# Mutating a minibinder against a DUF2493 protein

The target is a DUF2493 domain-containing protein from a marine sediment metagenome.

Target sequence: MKLLVTGDREWDRTDSMVDAFEDLFGTYNVKPSDIILIHGNCRGADKMAGEIGEFLGIDVRSYPAHWRHTDECLKDCREMQGRPAGVIRNGKMLTDNPDIELALSFHTDLAKSKGTGDMCRRVDKAGIDRRHFDD

Starting binder sequence: MSKKEKLKEAEEEFLIKAMILQLRFRVKVEQYGEDVDDALKDFHESMDKALEAYREKVKKIEEEQ

Modelled complex:
Amino acid sequence: MKLLVTGDREWDRTDSMVDAFEDLFGTYNVKPSDIILIHGNCRGADKMAGEIGEFLGIDVRSYPAHWRHTDECLKDCREMQGRPAGVIRNGKMLTDNPDIELALSFHTDLAKSKGTGDMCRRVDKAGIDRRHFDD
Amino acid sequence: MSKKEKLKEAEEEFLIKAMILQLRFRVKVEQYGEDVDDALKDFHESMDKALEAYREKVKKIEEEQ
């Protein structure tokens, strides 16, 4: 199962996310070794999912945004920086992973979110099943 | 699926549950500041139940053939 996680940069409910993973294993009859977890490497929900996933033995793959050029960039790097970088990264997560089967979204107020809302809209438009957690 | 494979699967299910319980214990103590003795009691009770479920599953697998 290829799994996408997105959510609030202020998400601090680790217990909710642990419960979501355990419910996922039962509902879809999968174990951690059957999962590849995709996240955007933001603080909060993304990094929390990565840490829980690594602890459980999930293959965790992060997609950091190109917020700024670094010494690791190629000399001819054309990646956009700043606010567009997050939106570009969200699109790249889906284009690079057309085989995502499920998404989990964690946000207390999804209607007011920006990055999480953008990711969720893209996921829904792609026809990927999504489970939302607001607490 | 062979008996050996079923027994391995049952073991893996128990180990995953044990990791979940360990993670819940850490969250209770480190993030929520719950009393360690209360969190340990909950952990031990949950682990005993998980171990009992595992032993029952193994017993059923061995009895099927």

None of these binders has been made or assayed, so every structure and binding effect is a computed prediction.

## Trial 1: L23->M

Binder L23, on the first helix, sits against target V18, I52 and F55. L23->M is predicted to weaken binding, so leucine stays. Methionine keeps those partners and reaches target L56, but binder I20 trades target V18 and L56 for F25. The longer side chain may unsettle its neighbor's packing.

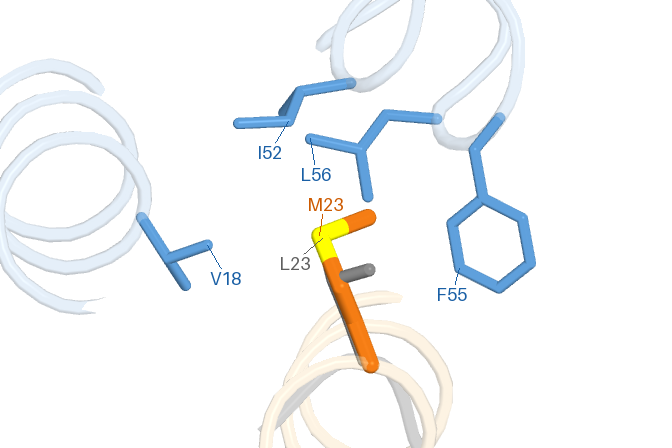
L23->M beside target V18, I52, F55 and L56, with the old side chain gray, the new one orange and target residues blue. Here and below, any dashes link polar atoms that lie close in one sampled model; the discussion ignores those that don't recur across predictions.

## Trial 2: I16->W, I20->L

Binder I16 touches target F25, K31 and P32, while I20 touches target V18, E22 and L56. Together, the mutations are predicted to weaken binding and are dropped. Tryptophan finds no new partners, L20 lacks the V18 contact, and binder K17 loses its salt bridge to target E22. Added bulk or altered branching may shift the helix.

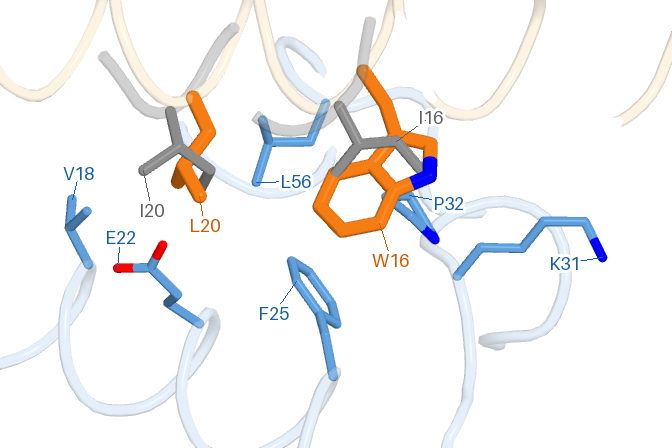
I16->W and I20->L with target V18, E22, F25, K31, P32 and L56.

## Trial 3: E12->D, L23->K, R26->A, Q31->K

Binder E12 pairs with target K31, L23 occupies the hydrophobic patch, R26 grazes target F55, and Q31 hydrogen-bonds to target T14. This set is predicted to weaken binding greatly, leaving the parent sequence unchanged. No reliable bound structure emerges. Burying a charge at position 23 is my main suspect, though it is not tried alone.

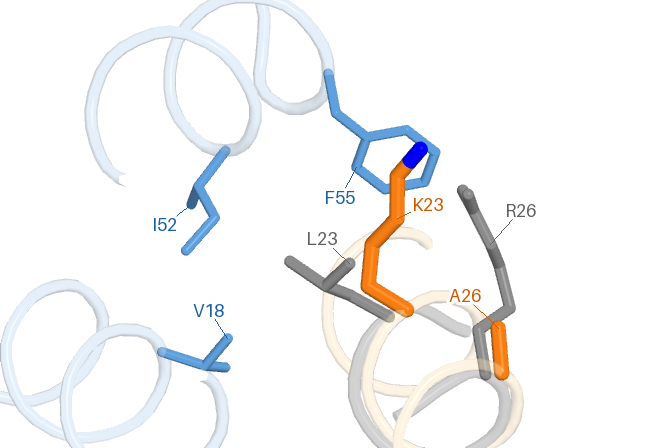
L23->K and R26->A laid onto the parent pose, near target V18, I52 and F55.

## Trial 4: R26->K, Q31->I

Binder R26 only brushes target F55, and Q31 makes a polar contact with target T14. The pair is predicted to strengthen binding and enters the parent sequence. K26 now rests on F55 and I31 on T14. Binder R24 adds packing against target V18, while binder Y32 exchanges its hydrogen bond to target R13 for bonds to the backbone of T14 and D15. Lysine's aliphatic stem plausibly suits the aromatic ring, and isoleucine the threonine methyl, but neither can take sole credit.

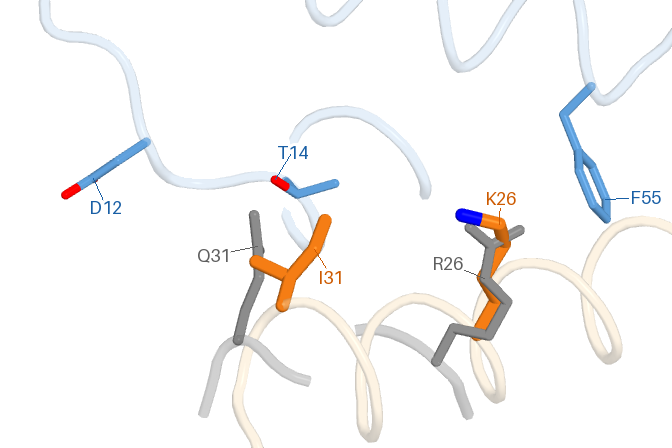
Q31->I and R26->K with target D12, T14 and F55.

## Trial 5: R24->H, Y32->W

Binder R24 forms salt bridges with target D19 and E22, and Y32 hydrogen-bonds to target T14 and D15. Predicted binding weakens sharply, and both mutations are discarded. The variant cannot be placed with confidence. Histidine is short and mostly neutral, and tryptophan lacks tyrosine's hydroxyl, so both polar anchors may fail.

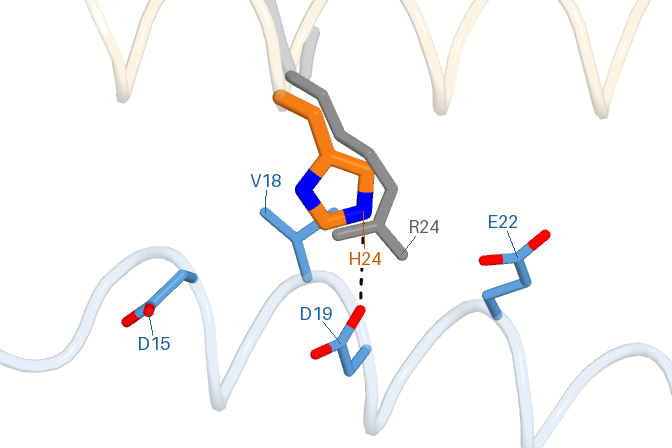
R24->H with target D15, V18, D19 and E22.

## Trial 6: L23->F, R24->K

In the parent sequence, L23 now contacts target V18, I52, F55 and L56, next to the R24 salt bridges. These mutations are predicted to weaken binding severely and are not kept. Lysine preserves the bridges, but binder F23 and I20 miss L56, and binder Q22 and K26 come off F55. The rigid ring may be too bulky for this patch.

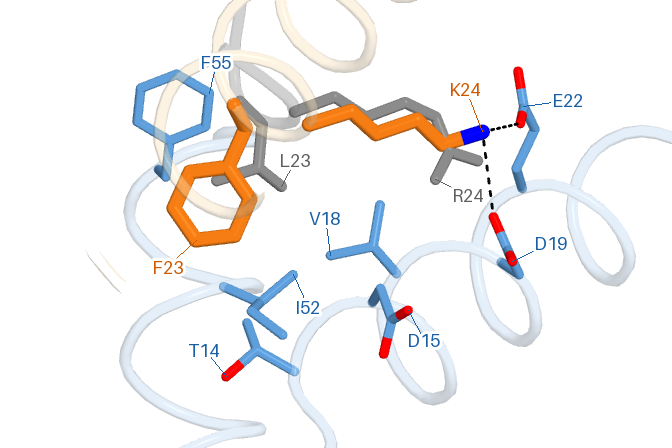
L23->F and R24->K with target V18, D19, E22, I52 and F55.

## Trial 7: K17->Q, L23->F

Here the same leucine changes along with binder K17, which bridges to target E22. Again the predicted weakening is large, and the parent sequence stands. Neutral Q17 scarcely reaches E22, and packing is lost at target L56, F55 and T14. The recurring losses at L56 and F55 point toward phenylalanine without isolating it.

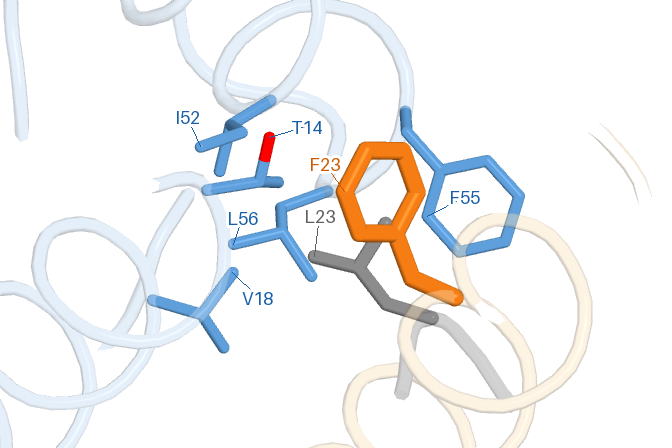
L23->F with target T14, V18, I52, F55 and L56.

## Trial 8: E12->D, E13->Q, I20->V, K41->A

Binder E12 now only skims target K31, and I20 lies against target V18, E22 and L56. Binder E13 and K41 have no lasting contacts. The combination is predicted to strengthen binding, and all four mutations carry forward. D12 packs and forms a salt bridge with K31, V20 settles against E22 and F25, and target N29 gains a hydrogen bond from binder E9 and a light touch from Q13. Shorter side chains at 12 and 20 may let the helix seat better, though the contributions cannot be separated.

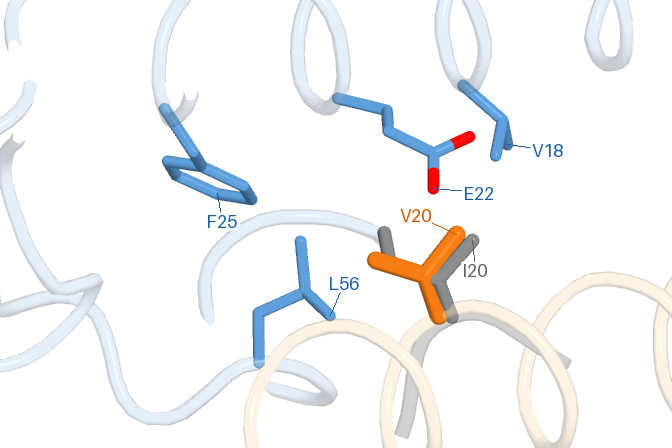
I20->V with target V18, E22, F25 and L56.

## Trial 9: E9->Y, V20->H

Binder E9 hydrogen-bonds to target N29, and V20 nestles against target E22 and F25. Replacing both is predicted to weaken binding drastically, so neither mutation stays. There is no trustworthy pose to inspect, but a polar ring probably fits poorly in valine's space.

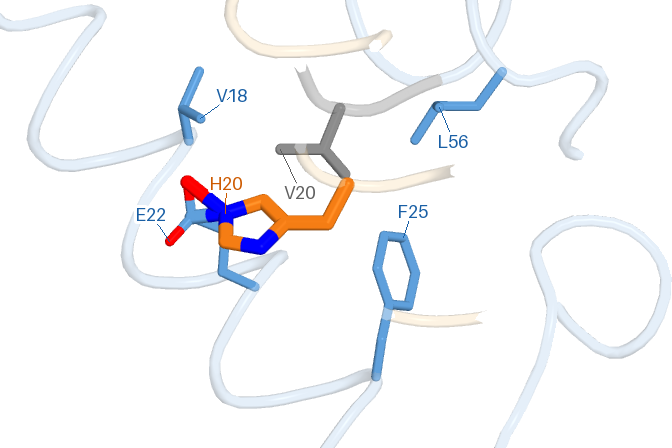
V20->H with target V18, E22, F25 and L56.

## Trial 10: E9->K, I16->V

Binder E9 bonds to target N29, while I16 covers target F25, K31 and P32. Predicted binding is about the same, and the parent sequence is retained. V16 keeps the same partners, K9 hardly meets N29, and binder D12 loses its packing on K31 but keeps the salt bridge. The bond from position 9 appears dispensable.

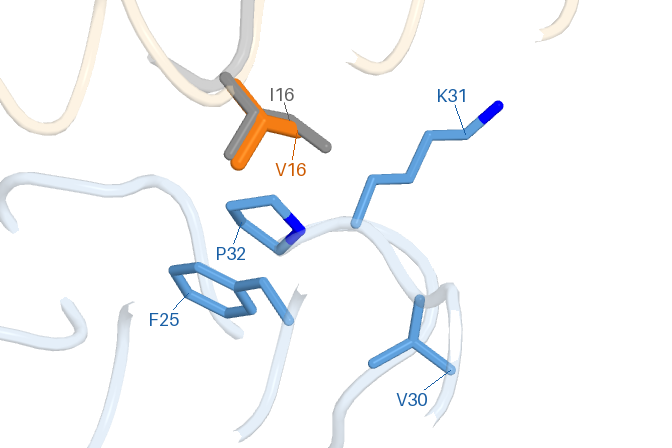
I16->V with target F25, V30, K31 and P32.

## Trial 11: D42->I

Binder D42, on the second helix, has no stable target contact. The mutation leaves predicted binding essentially unchanged and is not adopted. Isoleucine finds no partner either, which likely explains the indifference.

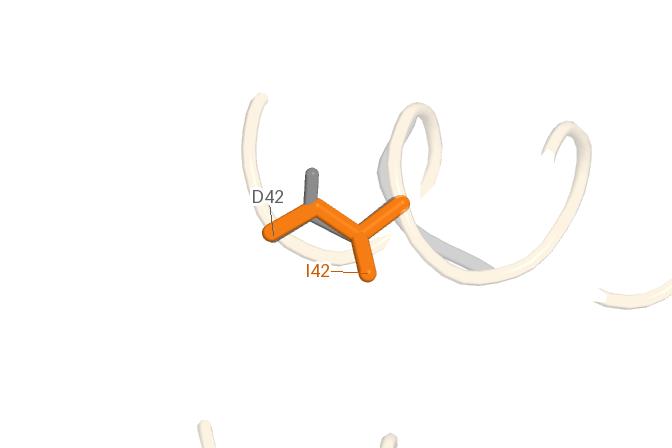
D42->I, with no target residue near enough to draw.

## Trial 12: E9->Q

Binder E9, the partner of target N29, now changes alone. Predicted binding holds steady, and glutamate stays. Glutamine also hydrogen-bonds to N29, suggesting that this contact needs no charge.

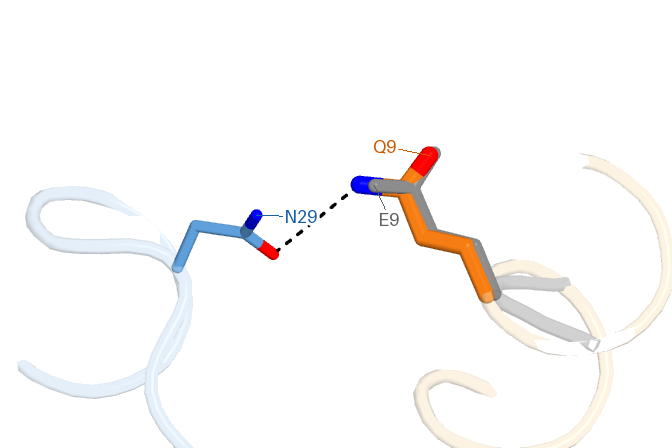
E9->Q beside target N29.

## Trial 13: D12->N, Q13->H, R24->Y, K26->V

Binder D12 pairs with target K31, and R24 with target D19 and E22. Binder Q13 grazes target N29, and K26 leans on target F55. The set is predicted to weaken binding greatly and is rejected. No dependable pose results, plausibly because neutral residues at 12 and 24 remove salt bridges at separate points along the helix.

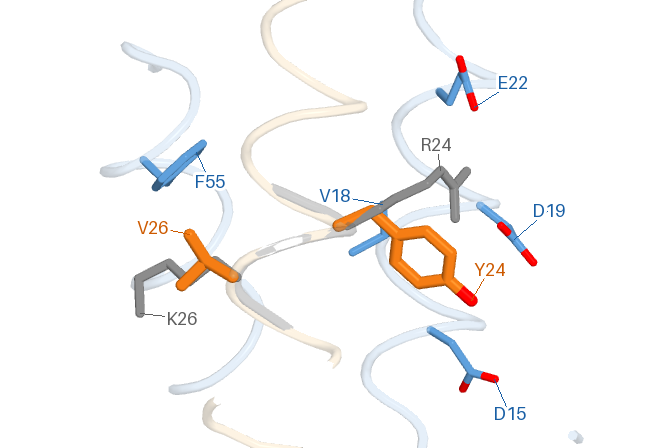
R24->Y and K26->V laid onto the parent pose, near target D19, E22 and F55.

## Trial 14: I16->F, K17->R, L23->F, I31->L

Binder I16 sits by target F25, K17 bridges to target E22, L23 fills the hydrophobic patch, and I31 meets target T14. Binding is predicted to be much weaker, so the parent sequence remains. The variant's placement is uncertain, leaving no contacts to explain this. Crowding is plausible, since earlier aromatics at 16 and 23 also accompany losses.

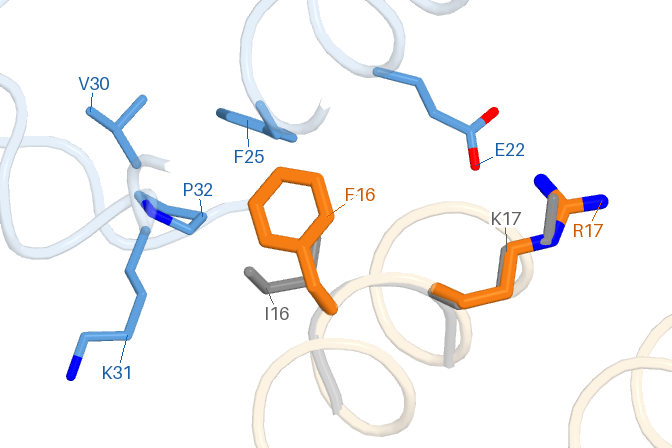
I16->F and K17->R laid onto the parent pose, near target E22, F25, K31 and P32.

## Trial 15: I16->T

Binder I16 contacts target F25, K31 and P32. This single mutation is predicted to strengthen binding and joins the parent sequence. T16 keeps F25 and P32 but releases K31, and binder Q13 gains a hydrogen bond to target N29. Similarly sized valine brings no gain in trial 10, albeit alongside E9->K, so threonine's polarity may matter as well as its size.

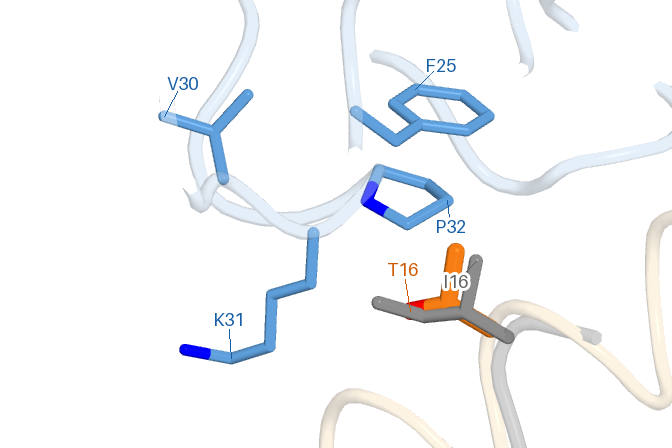
I16->T with target F25, V30, K31 and P32.

## Trial 16: D12->W, R24->V, V27->S, Y32->H

Binder D12 and R24 supply salt bridges, V27 rests on target T14, and Y32 bonds to target T14 and D15. A large weakening of binding is predicted, and the set is dropped. The binder has no convincing placement, probably because it gives up charge pairing, nonpolar packing and the tyrosine hydroxyl at once.

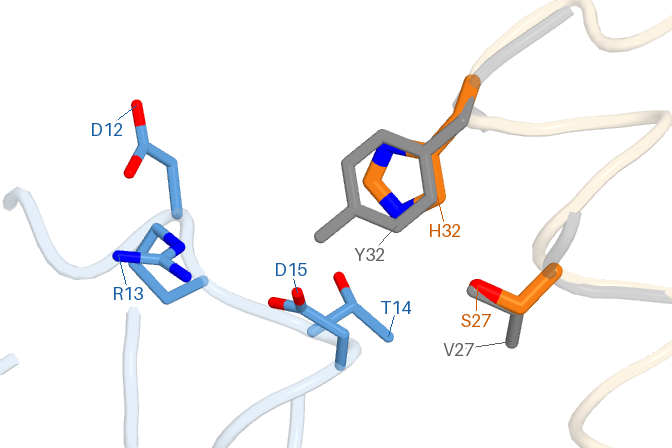
Y32->H and V27->S laid onto the parent pose, near target D12, R13, T14 and D15.

## Trial 17: Q22->A, H44->N

Binder Q22 lies against target F55, while H44 makes no persistent contact. Predicted binding scarcely moves, and neither mutation is kept. Alanine still touches F55, N44 stays clear, and binder I31 picks up packing on target T14. Position 22 seems to need only the base of its side chain.

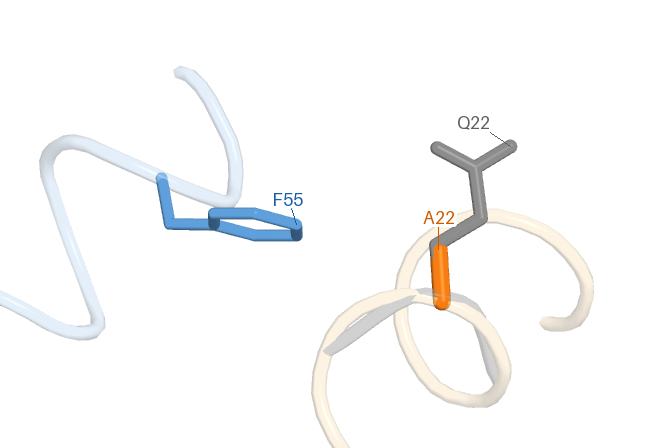
Q22->A beside target F55.

## The resulting design

The best design comes from trial 15 and carries E12->D, E13->Q, I16->T, I20->V, R26->K, Q31->I and K41->A. It is predicted to bind far more strongly than the starting sequence, with a confidently modelled interface.

Final binder sequence: MSKKEKLKEAEDQFLTKAMVLQLRFKVKVEIYGEDVDDALADFHESMDKALEAYREKVKKIEEEQ

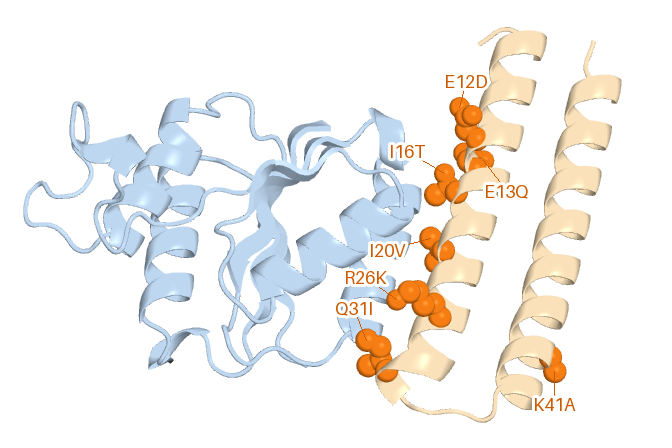
The final complex, with the target pale blue, the binder pale orange and side chains that differ from the start as orange spheres.

## What this target wants

The predictions favor an interface carried by the binder's first helix. Its center is a leucine at 23 against target V18, I52, F55 and L56. Binder M19, K26 and V27 add packing on target L56, F55 and T14, respectively. Beside target F25, compact branched residues do best: threonine at 16 and valine at 20.

Around this core, the predictions favor complementary charges, with an acid at 12 for target K31, lysine at 17 for target E22, and arginine at 24 for target D19 and E22. Tyrosine at 32 hydrogen-bonds to target T14 and D15, and glutamine at 13 to target N29. Binder positions 9, 22, 42 and 44 tolerate some change.

They disfavor aromatics at 16, histidine at 20, methionine, lysine or phenylalanine at 23, loss of charge at 24, and replacement of Y32. Apart from L23->M, these warnings are inferred from combined mutations.